# Changing a minibinder against AT3g17020/K14A17_14

The target is AT3g17020/K14A17_14.

Target sequence: MAESGGRRIGVAVDFSDCSKKALSWAIDNVVRDGDHLILITIAHDMNYEEGEMQLWETVGSPFIPMSEFSDAAVMKKYALKPDAETLDIVNTAARKKTITVVMKIYWGDPREKICAAAEQIPLSSLVMGNRGLGGLKRMIMGSVSNHVVNNVACPVTVVKAHI

Starting binder: MKELIELARRFIAVRKNPDATNEERIAMAREVLDEVLRLMREQKKAKPSAKLESHKAYVEAVFDDIILDLEKHGLEAEAKEFIAEVEEVKAQ

Predicted structure:
């Protein structure tokens, strides 16, 4: 087995409170020493030069190691900045566990891209929240988890923020 | 970069085709890799810029994607060969 990581545990992250709770839950309940923790981020469009939008929409970003996605200068090319709490959650996890943490960014429809990521990487297991915050995001996030559960082959855990 | 984007789209179509043979997967991945290698050689000569950094990252993302697909389908020997070709270009 590839025992520097055997398993690839994905967590869909949009930096909302819901996704941060799902990430924390995955770290506490699913992630084990030797795993790869893969933050799957569906980025908001915006501020891309015309050609760069086409650039990212096919395969997304490379796998971005934690040292790089923690560095705003490096992340400028992706027009993405993980929030401080998400960074704290993963840094704390990496101190407590022997794991490899990476991020992979996709641009496009989160329903399609999360499913593609689960197949492409491939994921051993996927954890996600049941909704995001904000008007449009809330509606889209509910539809996203339902779509993902029905269309991916790996185990999916949907973490409800609170009842 | 247009050429690589179009090749990546074709590769994704092959990846999604349940009827694709491993021979077809290797052939498509080879077409993508040849363009990846060409771009890597050109990018070693280019002046640093923010745009160059974005293009280099995308080339790496496409390379990662074809390697993952080969490995997913049990084509580890082909994946190793492709990795060796990229490492050779990086060392030049």
């Amino acid at each position: 087995m590839a025992e520097s990581g055997g398993r690839r545990i994905g967590v869909a992250v949009d930096f909302s409170d819901c996704s941060k709770k799902a990430l924390s839950w995955a770290i506490d309940n699913v992630v084990r020493d030797g795993d790869h923790l893969i933050l799957i981020t569906i980025a908001h469009d915006m501020n891309y030069e015309e050609g760069e939008m086409q650039l990212w929409e096919t395969v997304g970003s490379p796998f971005i190691p934690m040292s790089e996605f923690s560095d705003a200068a490096v992340m400028k090319k992706y027009a993405l900045k993980p929030d401080a709490e998400t960074l704290d959650i993963v840094n704390t996890a990496a101190r407590k566990k022997t794991i490899t943490v990476v991020m992979k960014i996709y641009w496009g429809d989160p329903r399609e891209k999360i499913c593609a990521a689960a197949e492409q990487i491939p994921l051993s297991s996927l954890v996600m929240g049941n909704r995001g915050l904000g008007g449009l995001k809330r509606m889209i996030m509910g539809s996203v988890s339902n779509h993902v559960v029905n269309n991916v082959a790996c185990p999916v855990t949907v973490v409800k923020a609170h009842i | 970069m247009k050429e690589l984007i179009e090749l990546a789209r074709r590769f994704i179509a092959v990846r999604k085709n349940p009827d694709a043979t491993n021979e077809e997967r290797i052939a498509m991945a080879r077409e993508v890799l040849d363009e990846v290698l060409r771009l890597m050689r050109e990018q070693k000569k280019a002046k640093p810029s923010a745009k160059l950094e974005s293009h280099k990252a995308y080339v790496e993302a496409v390379f990662d994607d074809i390697i993952l697909d080969l490995e997913k389908h049990g084509l580890e020997a082909e994946a190793k060969e492709f990795i060796a070709e990229v490492e050779e270009v990086k060392a030049q």

However plausible they seem, all structures and binding effects described here are computed predictions, not measurements.

## Step 1: E53D

The starting binder is our first reference. Its Glu53, on helix 3, only grazes target Lys77. In the model, does E53D tighten or loosen the complex?

Result: It tightens the modelled complex. Asp53 forms a salt bridge with target Lys77, and binder Ala57 gains contact with target Trp56. The shorter side chain may fit more easily beside the lysine. This variant becomes the reference.

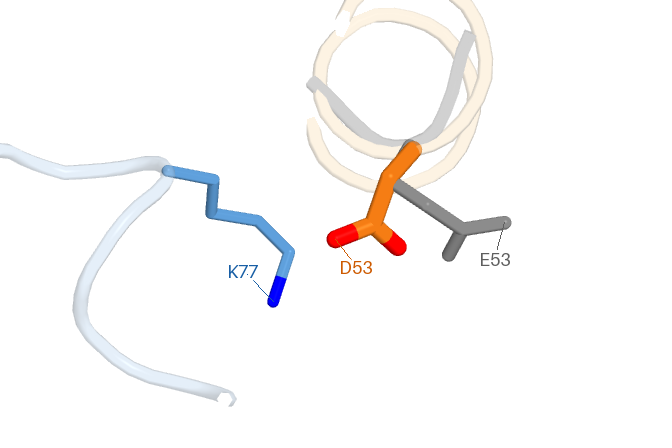
E53D beside target Lys77, with the old side chain gray, the new one orange and the target blue. These views use one predicted model apiece and draw its polar contacts as dashes; only those that persist from model to model count as bonds in the text.

## Step 2: S54D and I67V

On binder helix 3, Ser54 brushes target Leu55, Trp56 and Lys77, while Ile67 makes no lasting target contact. Do S54D and I67V do anything to predicted binding?

Result: Yes, they weaken it in the model. Neither new residue adds contacts, and binder Ala57 loses target Tyr78. A charge beside hydrophobic side chains may be costly, but the changes are not tested separately. The reference stays.

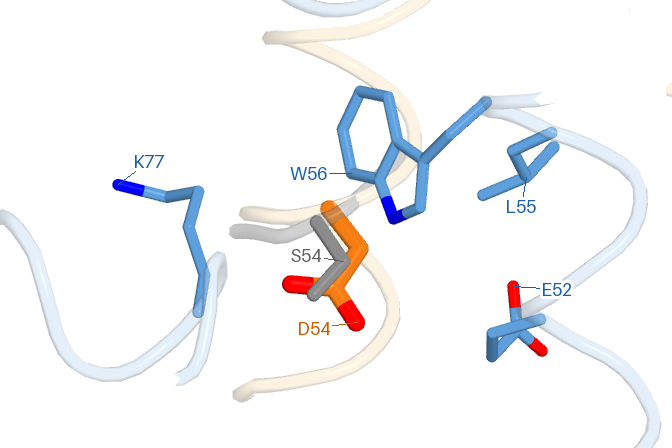
S54D with target Glu52, Leu55, Trp56 and Lys77.

## Step 3: A61Q and I67Y

Ala61, in the middle of binder helix 3, rests against target Ser61 and Pro62; binder Ile67 has no steady partner. After A61Q and I67Y, is the binder predicted to attach better?

Result: No, it is predicted to attach far less well, and both changes are dropped. No reliable bound arrangement emerges. Glutamine may need more room than the target loop allows, though Tyr67 could also contribute.

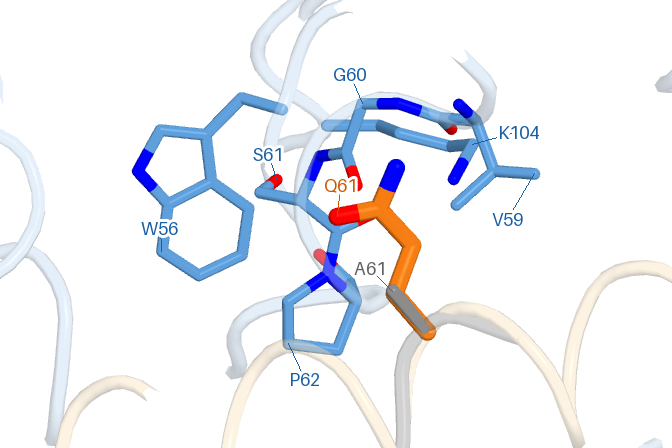
A61Q laid onto the reference pose, near target Gly60, Ser61 and Pro62.

## Step 4: S54W

Binder Ser54 lies just within reach of target Leu55, Trp56 and Lys77. With S54W, does the modelled binder become less sticky?

Result: Yes, it is predicted to be far less sticky, so the reference stands. Trp54 presses against target Glu52, Leu55 and Trp56, and binder Leu68 meets target Ile121. However, binder His55 and Asp65 lose their packing against target Leu55 and Gln120, respectively. The contacts do not readily explain so large a setback; perhaps the bulky, rigid ring strains the fit.

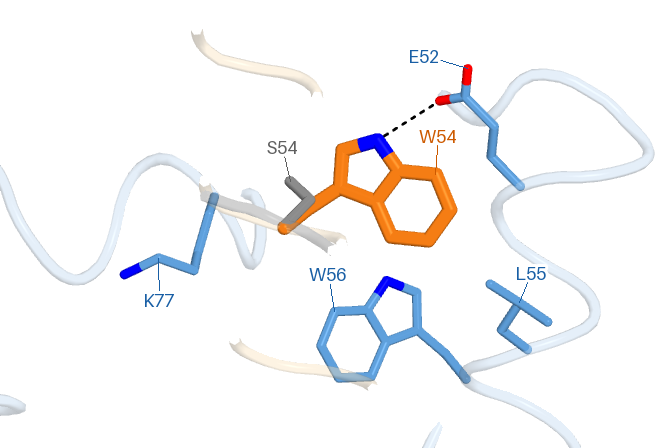
S54W with target Glu52, Leu55, Trp56 and Lys77.

## Step 5: A61H

Binder Ala61 meets target Ser61 and Pro62 with only a methyl group for a side chain. In the model, does A61H tighten or loosen the complex?

Result: It greatly loosens the modelled complex, leaving no dependable pose. A change here is enough on its own, probably because the ring crowds the target loop. The reference keeps alanine.

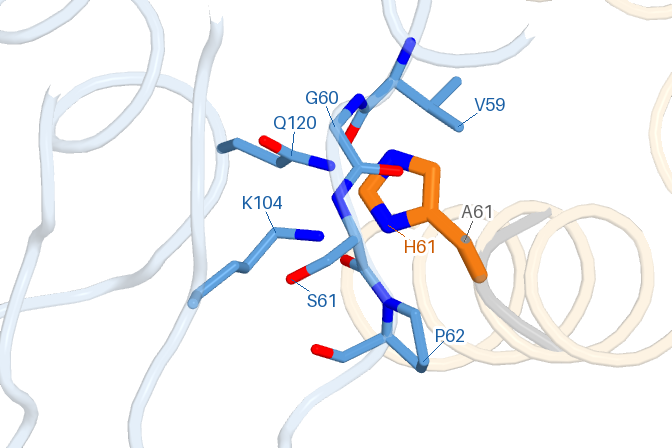
A61H laid onto the reference pose, near target Val59, Gly60, Ser61 and Pro62.

## Step 6: I12V and I67V

Ile12, on binder helix 1, touches target Thr58, whereas binder Ile67 has no regular contact. Does trimming both, with I12V and I67V, affect predicted binding at all?

Result: Not really, the pair is predicted to be neutral and is not kept. Val12 still reaches target Thr58, although binder Tyr58 loses its hydrogen bond to that residue and binder Ala57 loses target Trp56. Tolerance of Val67 here suggests that Asp54 is the likelier problem in step 2.

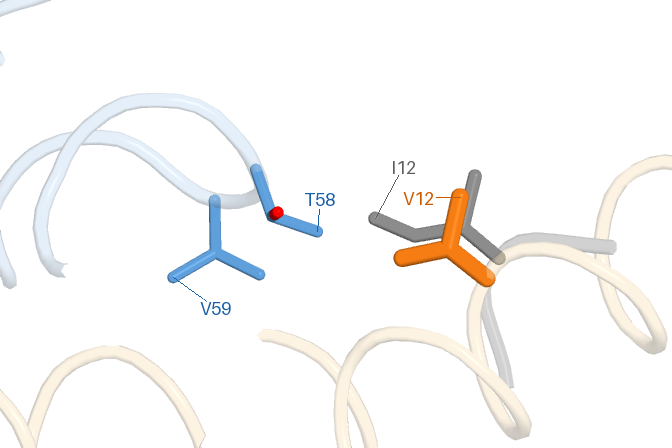
I12V with target Thr58 and Val59.

## Step 7: S54L and D64E

Binder Ser54 skims target Leu55, Trp56 and Lys77. Farther along helix 3, Asp64 lies against target Phe63 and hydrogen-bonds to its backbone. Can you say whether, after S54L and D64E, the modelled binder attaches better?

Result: Yes, it is predicted to attach better, and both changes enter the reference. Leu54 settles against target Glu52, Leu55 and Trp56. Glu64 keeps the backbone bond and also reaches target Met1 and Pro62. Binder His55 and Ala57 lose contact with target Leu55 and Trp56, respectively.

Leucine may cover the hydrophobic patch without tryptophan's bulk, and glutamate's reach may help, but neither can be credited alone. Leu54 touches the same residues as Trp54, so contacts alone are a poor guide.

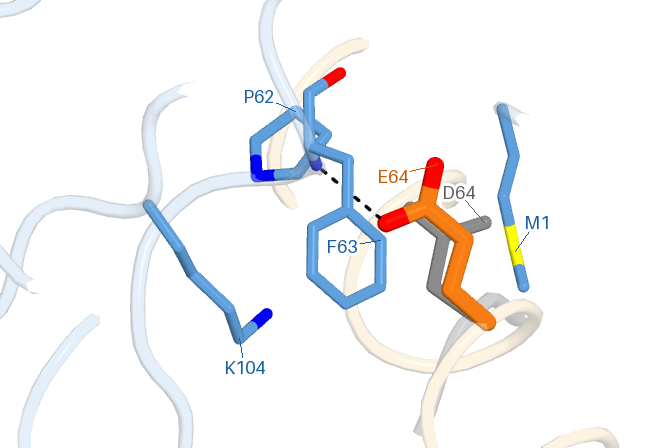
D64E with target Met1, Pro62, Phe63 and Lys104.

## Step 8: I12D and E60K

Binder Ile12 leans on target Thr58, and binder Glu60, on helix 3, on target Pro62. With I12D and E60K, does the modelled binder become less sticky?

Result: No, it is predicted to become stickier, and this is the new reference. Both positions keep their partners, and the differences appear nearby. Binder Arg15 hydrogen-bonds to the backbone of target Thr58, binder Val62 meets target Val59, and binder Asp65 trades target Gln120 for a salt bridge with target Lys104. The altered charges may reposition neighbouring side chains, though each change's share is unknown.

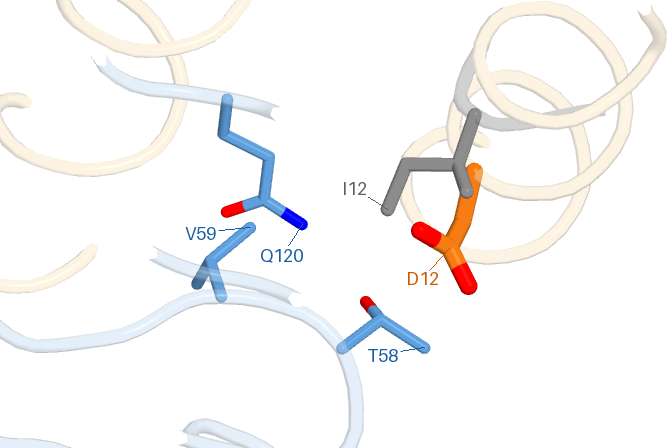
I12D with target Thr58, Val59 and Gln120.

## Step 9: D53A and D65Q

Binder Asp53 pairs with target Lys77, while binder Asp65 pairs with target Lys104 and touches target Val59. In the model, do D53A and D65Q tighten or loosen the complex?

Result: Neither; the modelled complex is about as tight, and the reference stays. Both salt bridges go, but Gln65 keeps target Val59 and hydrogen-bonds to the backbone of target Gln120. Binder Arg15 leaves target Thr58 and Gln120 to pair with target Glu119, and binder Val62 loses target Val59. The new interactions may offset the losses.

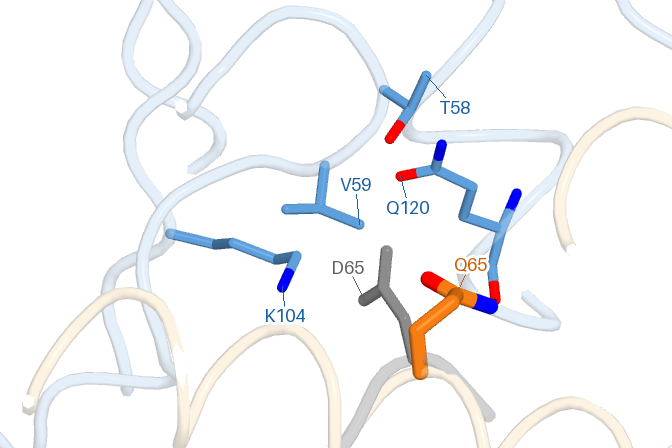
D65Q, from the paired change, with target Thr58, Val59, Lys104 and Gln120.

## Step 10: D65Q

Now binder Asp65, which contacts target Val59 and Lys104, changes alone. Does D65Q do anything to predicted binding?

Result: Not really, it is neutral in the model and is not adopted. Gln65 rests against target Val59 and Gln120, and the contacts of binder Arg15 and Val62 shift as in step 9. Comparing the two steps suggests that Asp53's salt bridge is dispensable in this setting, so a short side chain may matter more there than charge.

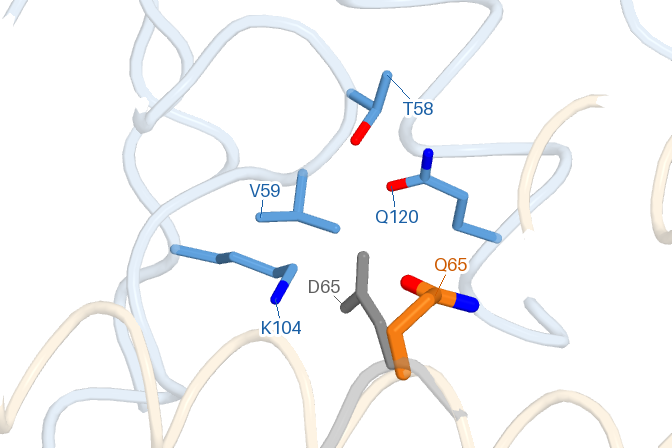
D65Q with target Thr58, Val59, Lys104 and Gln120.

## Step 11: A8L and E87L

Ala8, on binder helix 1, scarcely reaches target Thr58. Glu87, on binder helix 4, has no persistent target contact. After A8L and E87L, is the binder expected to attach better?

Result: No, it is expected to attach less well, so the reference holds. Leu8 contacts target Thr58 and Val59, binder His55 hydrogen-bonds to target Glu52, and binder Glu64 settles against target Phe63. Yet binder Arg9 loses its salt bridge with target Glu57, and binder Leu54 loses target Leu55. Leu8 may nudge the interface out of place, although an effect of Leu87 cannot be excluded.

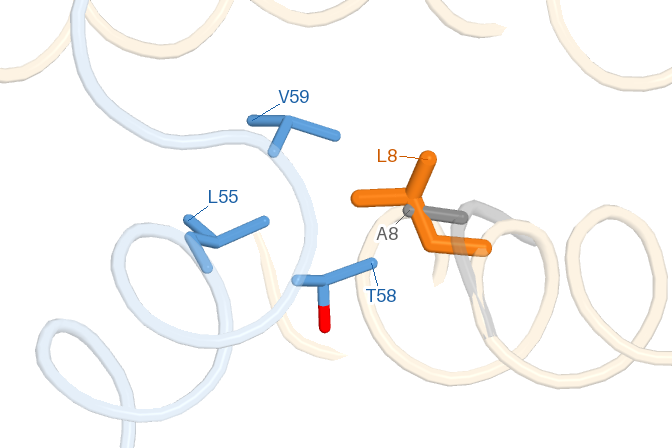
A8L with target Leu55, Thr58 and Val59.

## Step 12: A61Y and E71H

Binder Ala61 adjoins target Ser61 and Pro62. Glu71, late in binder helix 3, has no steady target partner. With A61Y and E71H, does the modelled binder become less sticky?

Result: Yes, it is predicted to be much less sticky, with no convincing placement on the target. Neither change is kept. His71 is not tested alone, but crowding by tyrosine would agree with step 5.

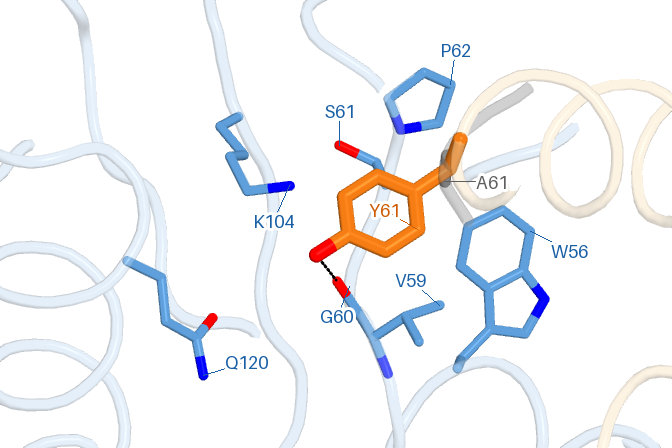
A61Y laid onto the reference pose, near target Trp56, Gly60, Ser61 and Pro62.

## Step 13: I5M and A61S

Ile5, on binder helix 1, touches target Gln54 and Leu55, and binder Ala61 touches target Ser61 and Pro62. In the model, do I5M and A61S tighten or loosen the complex?

Result: Neither; predicted binding is about the same, and the reference is retained. Both residues keep their partners, and the new serine hydrogen-bonds to the backbone of target Gly60 and Ser61. Serine seems small enough to fit, though its bonds may only repay the cost of removing water from its hydroxyl.

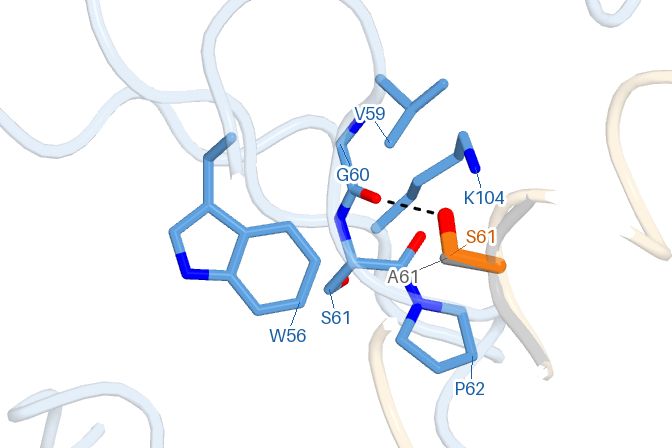
A61S with target Gly60, Ser61 and Pro62.

## Step 14: A57S

Ala57, on binder helix 3, nestles against target Pro62 and Tyr78. Does A57S affect predicted binding at all?

Result: Not really, the computed effect is neutral, and alanine stays. Ser57 preserves those contacts and adds hydrogen bonds to target Lys77 and Tyr78. These probably replace bonds to water, bringing little net gain.

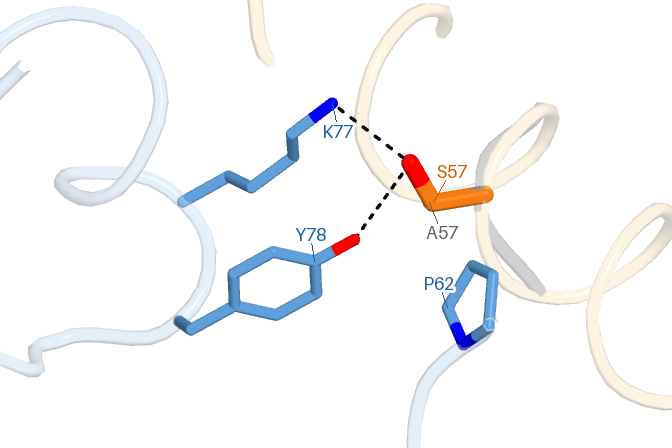
A57S with target Pro62, Lys77 and Tyr78.

## Step 15: E71D

Binder Glu71 makes no sustained contact with the target. After E71D shortens it, does the modelled binder attach better?

Result: No, it is predicted to attach about as before, so the reference is unchanged. Asp71 keeps the charge and likewise finds no steady partner, which probably explains the lack of effect.

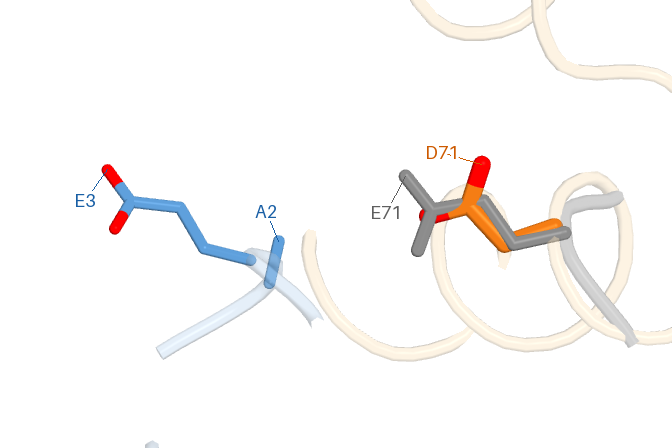
E71D with target Ala2 and Glu3.

## Step 16: A61I

A61I puts a branched hydrophobic side chain where binder Ala61 meets target Ser61 and Pro62. Does the modelled binder become less sticky?

Result: Yes, far less sticky in the prediction, with no trustworthy bound structure. The change is discarded. Nonpolar isoleucine fares like polar histidine, which points to size as the likely limit.

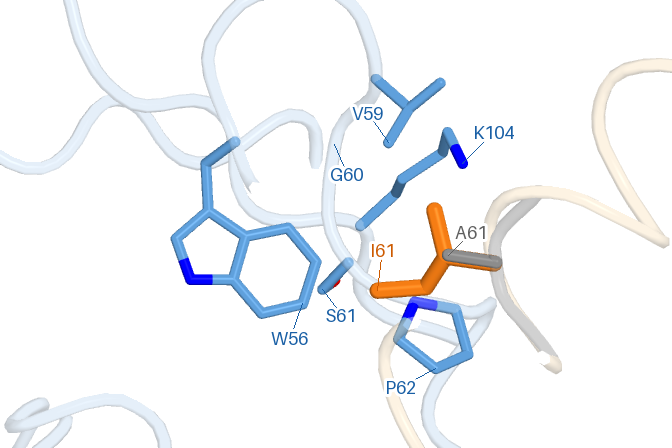
A61I laid onto the reference pose, near target Val59, Gly60, Ser61 and Pro62.

## Step 17: D53L and L68K

On binder helix 3, Asp53 pairs with target Lys77 and Leu68 lies against target Phe63. In the model, do D53L and L68K tighten or loosen the complex?

Result: They greatly loosen the modelled complex, and the reference stays. The pose is too uncertain to show new contacts. Lysine may spoil a hydrophobic contact, leucine may fit poorly beside target Lys77, or both.

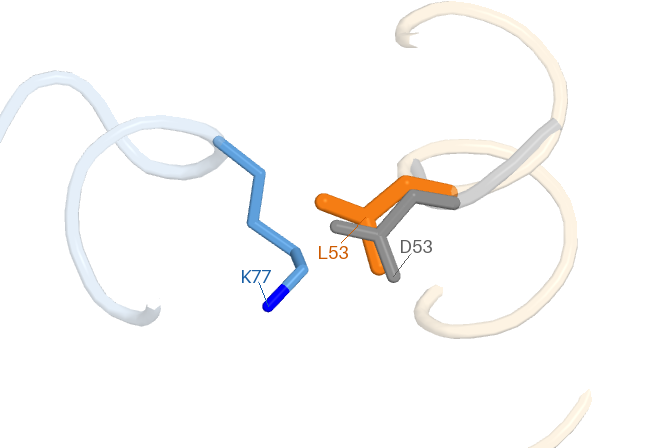
D53L laid onto the reference pose, beside target Lys77.

## What this target wants from a binder

The best design is the reference from step 8, carrying I12D, E53D, S54L, E60K and D64E. It is predicted to bind far better than the start, with a confidently modelled interface.

Final binder: MKELIELARRFDAVRKNPDATNEERIAMAREVLDEVLRLMREQKKAKPSAKLDLHKAYVKAVFEDIILDLEKHGLEAEAKEFIAEVEEVKAQ

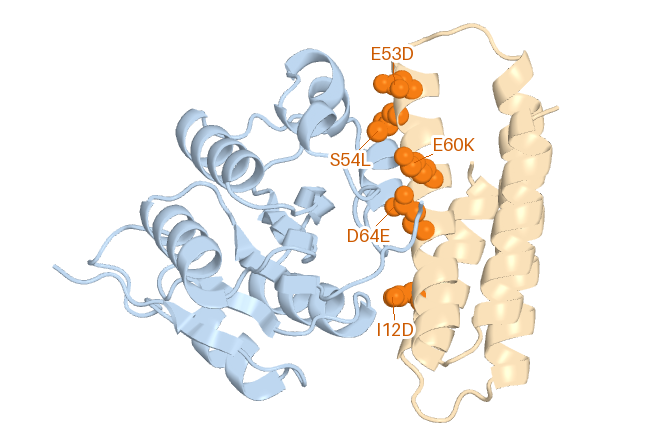
The final complex, with the target pale blue, the binder pale orange and side chains that differ from the start as orange spheres.

The predictions favor an interface carried by binder helix 3, lying along the target from Leu55 to Phe63. Binder Leu54, Tyr58, Val62 and Leu68 provide hydrophobic cover for target Leu55, Trp56, Val59 and Phe63. Small residues suit binder positions 57 and especially 61, with serine tolerated in place of alanine.

Around this core, the favored design has a short Asp53 beside target Lys77, Glu64 bonding to the backbone of target Phe63, and Lys72 to that of target Glu119. Aspartate or glutamine serves at binder position 65. Helix 1 adds Ile5 against target Leu55, Arg9 at target Glu57 and Arg15 at target Thr58. Binder Asp12 and Lys60 are supported only as a pair, as are Leu54 and Glu64.

The predictions argue most clearly against bulk at binder position 61 and tryptophan at 54. Paired changes also caution against aspartate at 54, A8L with E87L, and D53L with L68K. Overall, they favor side chains that fit the available space over those that simply add contacts.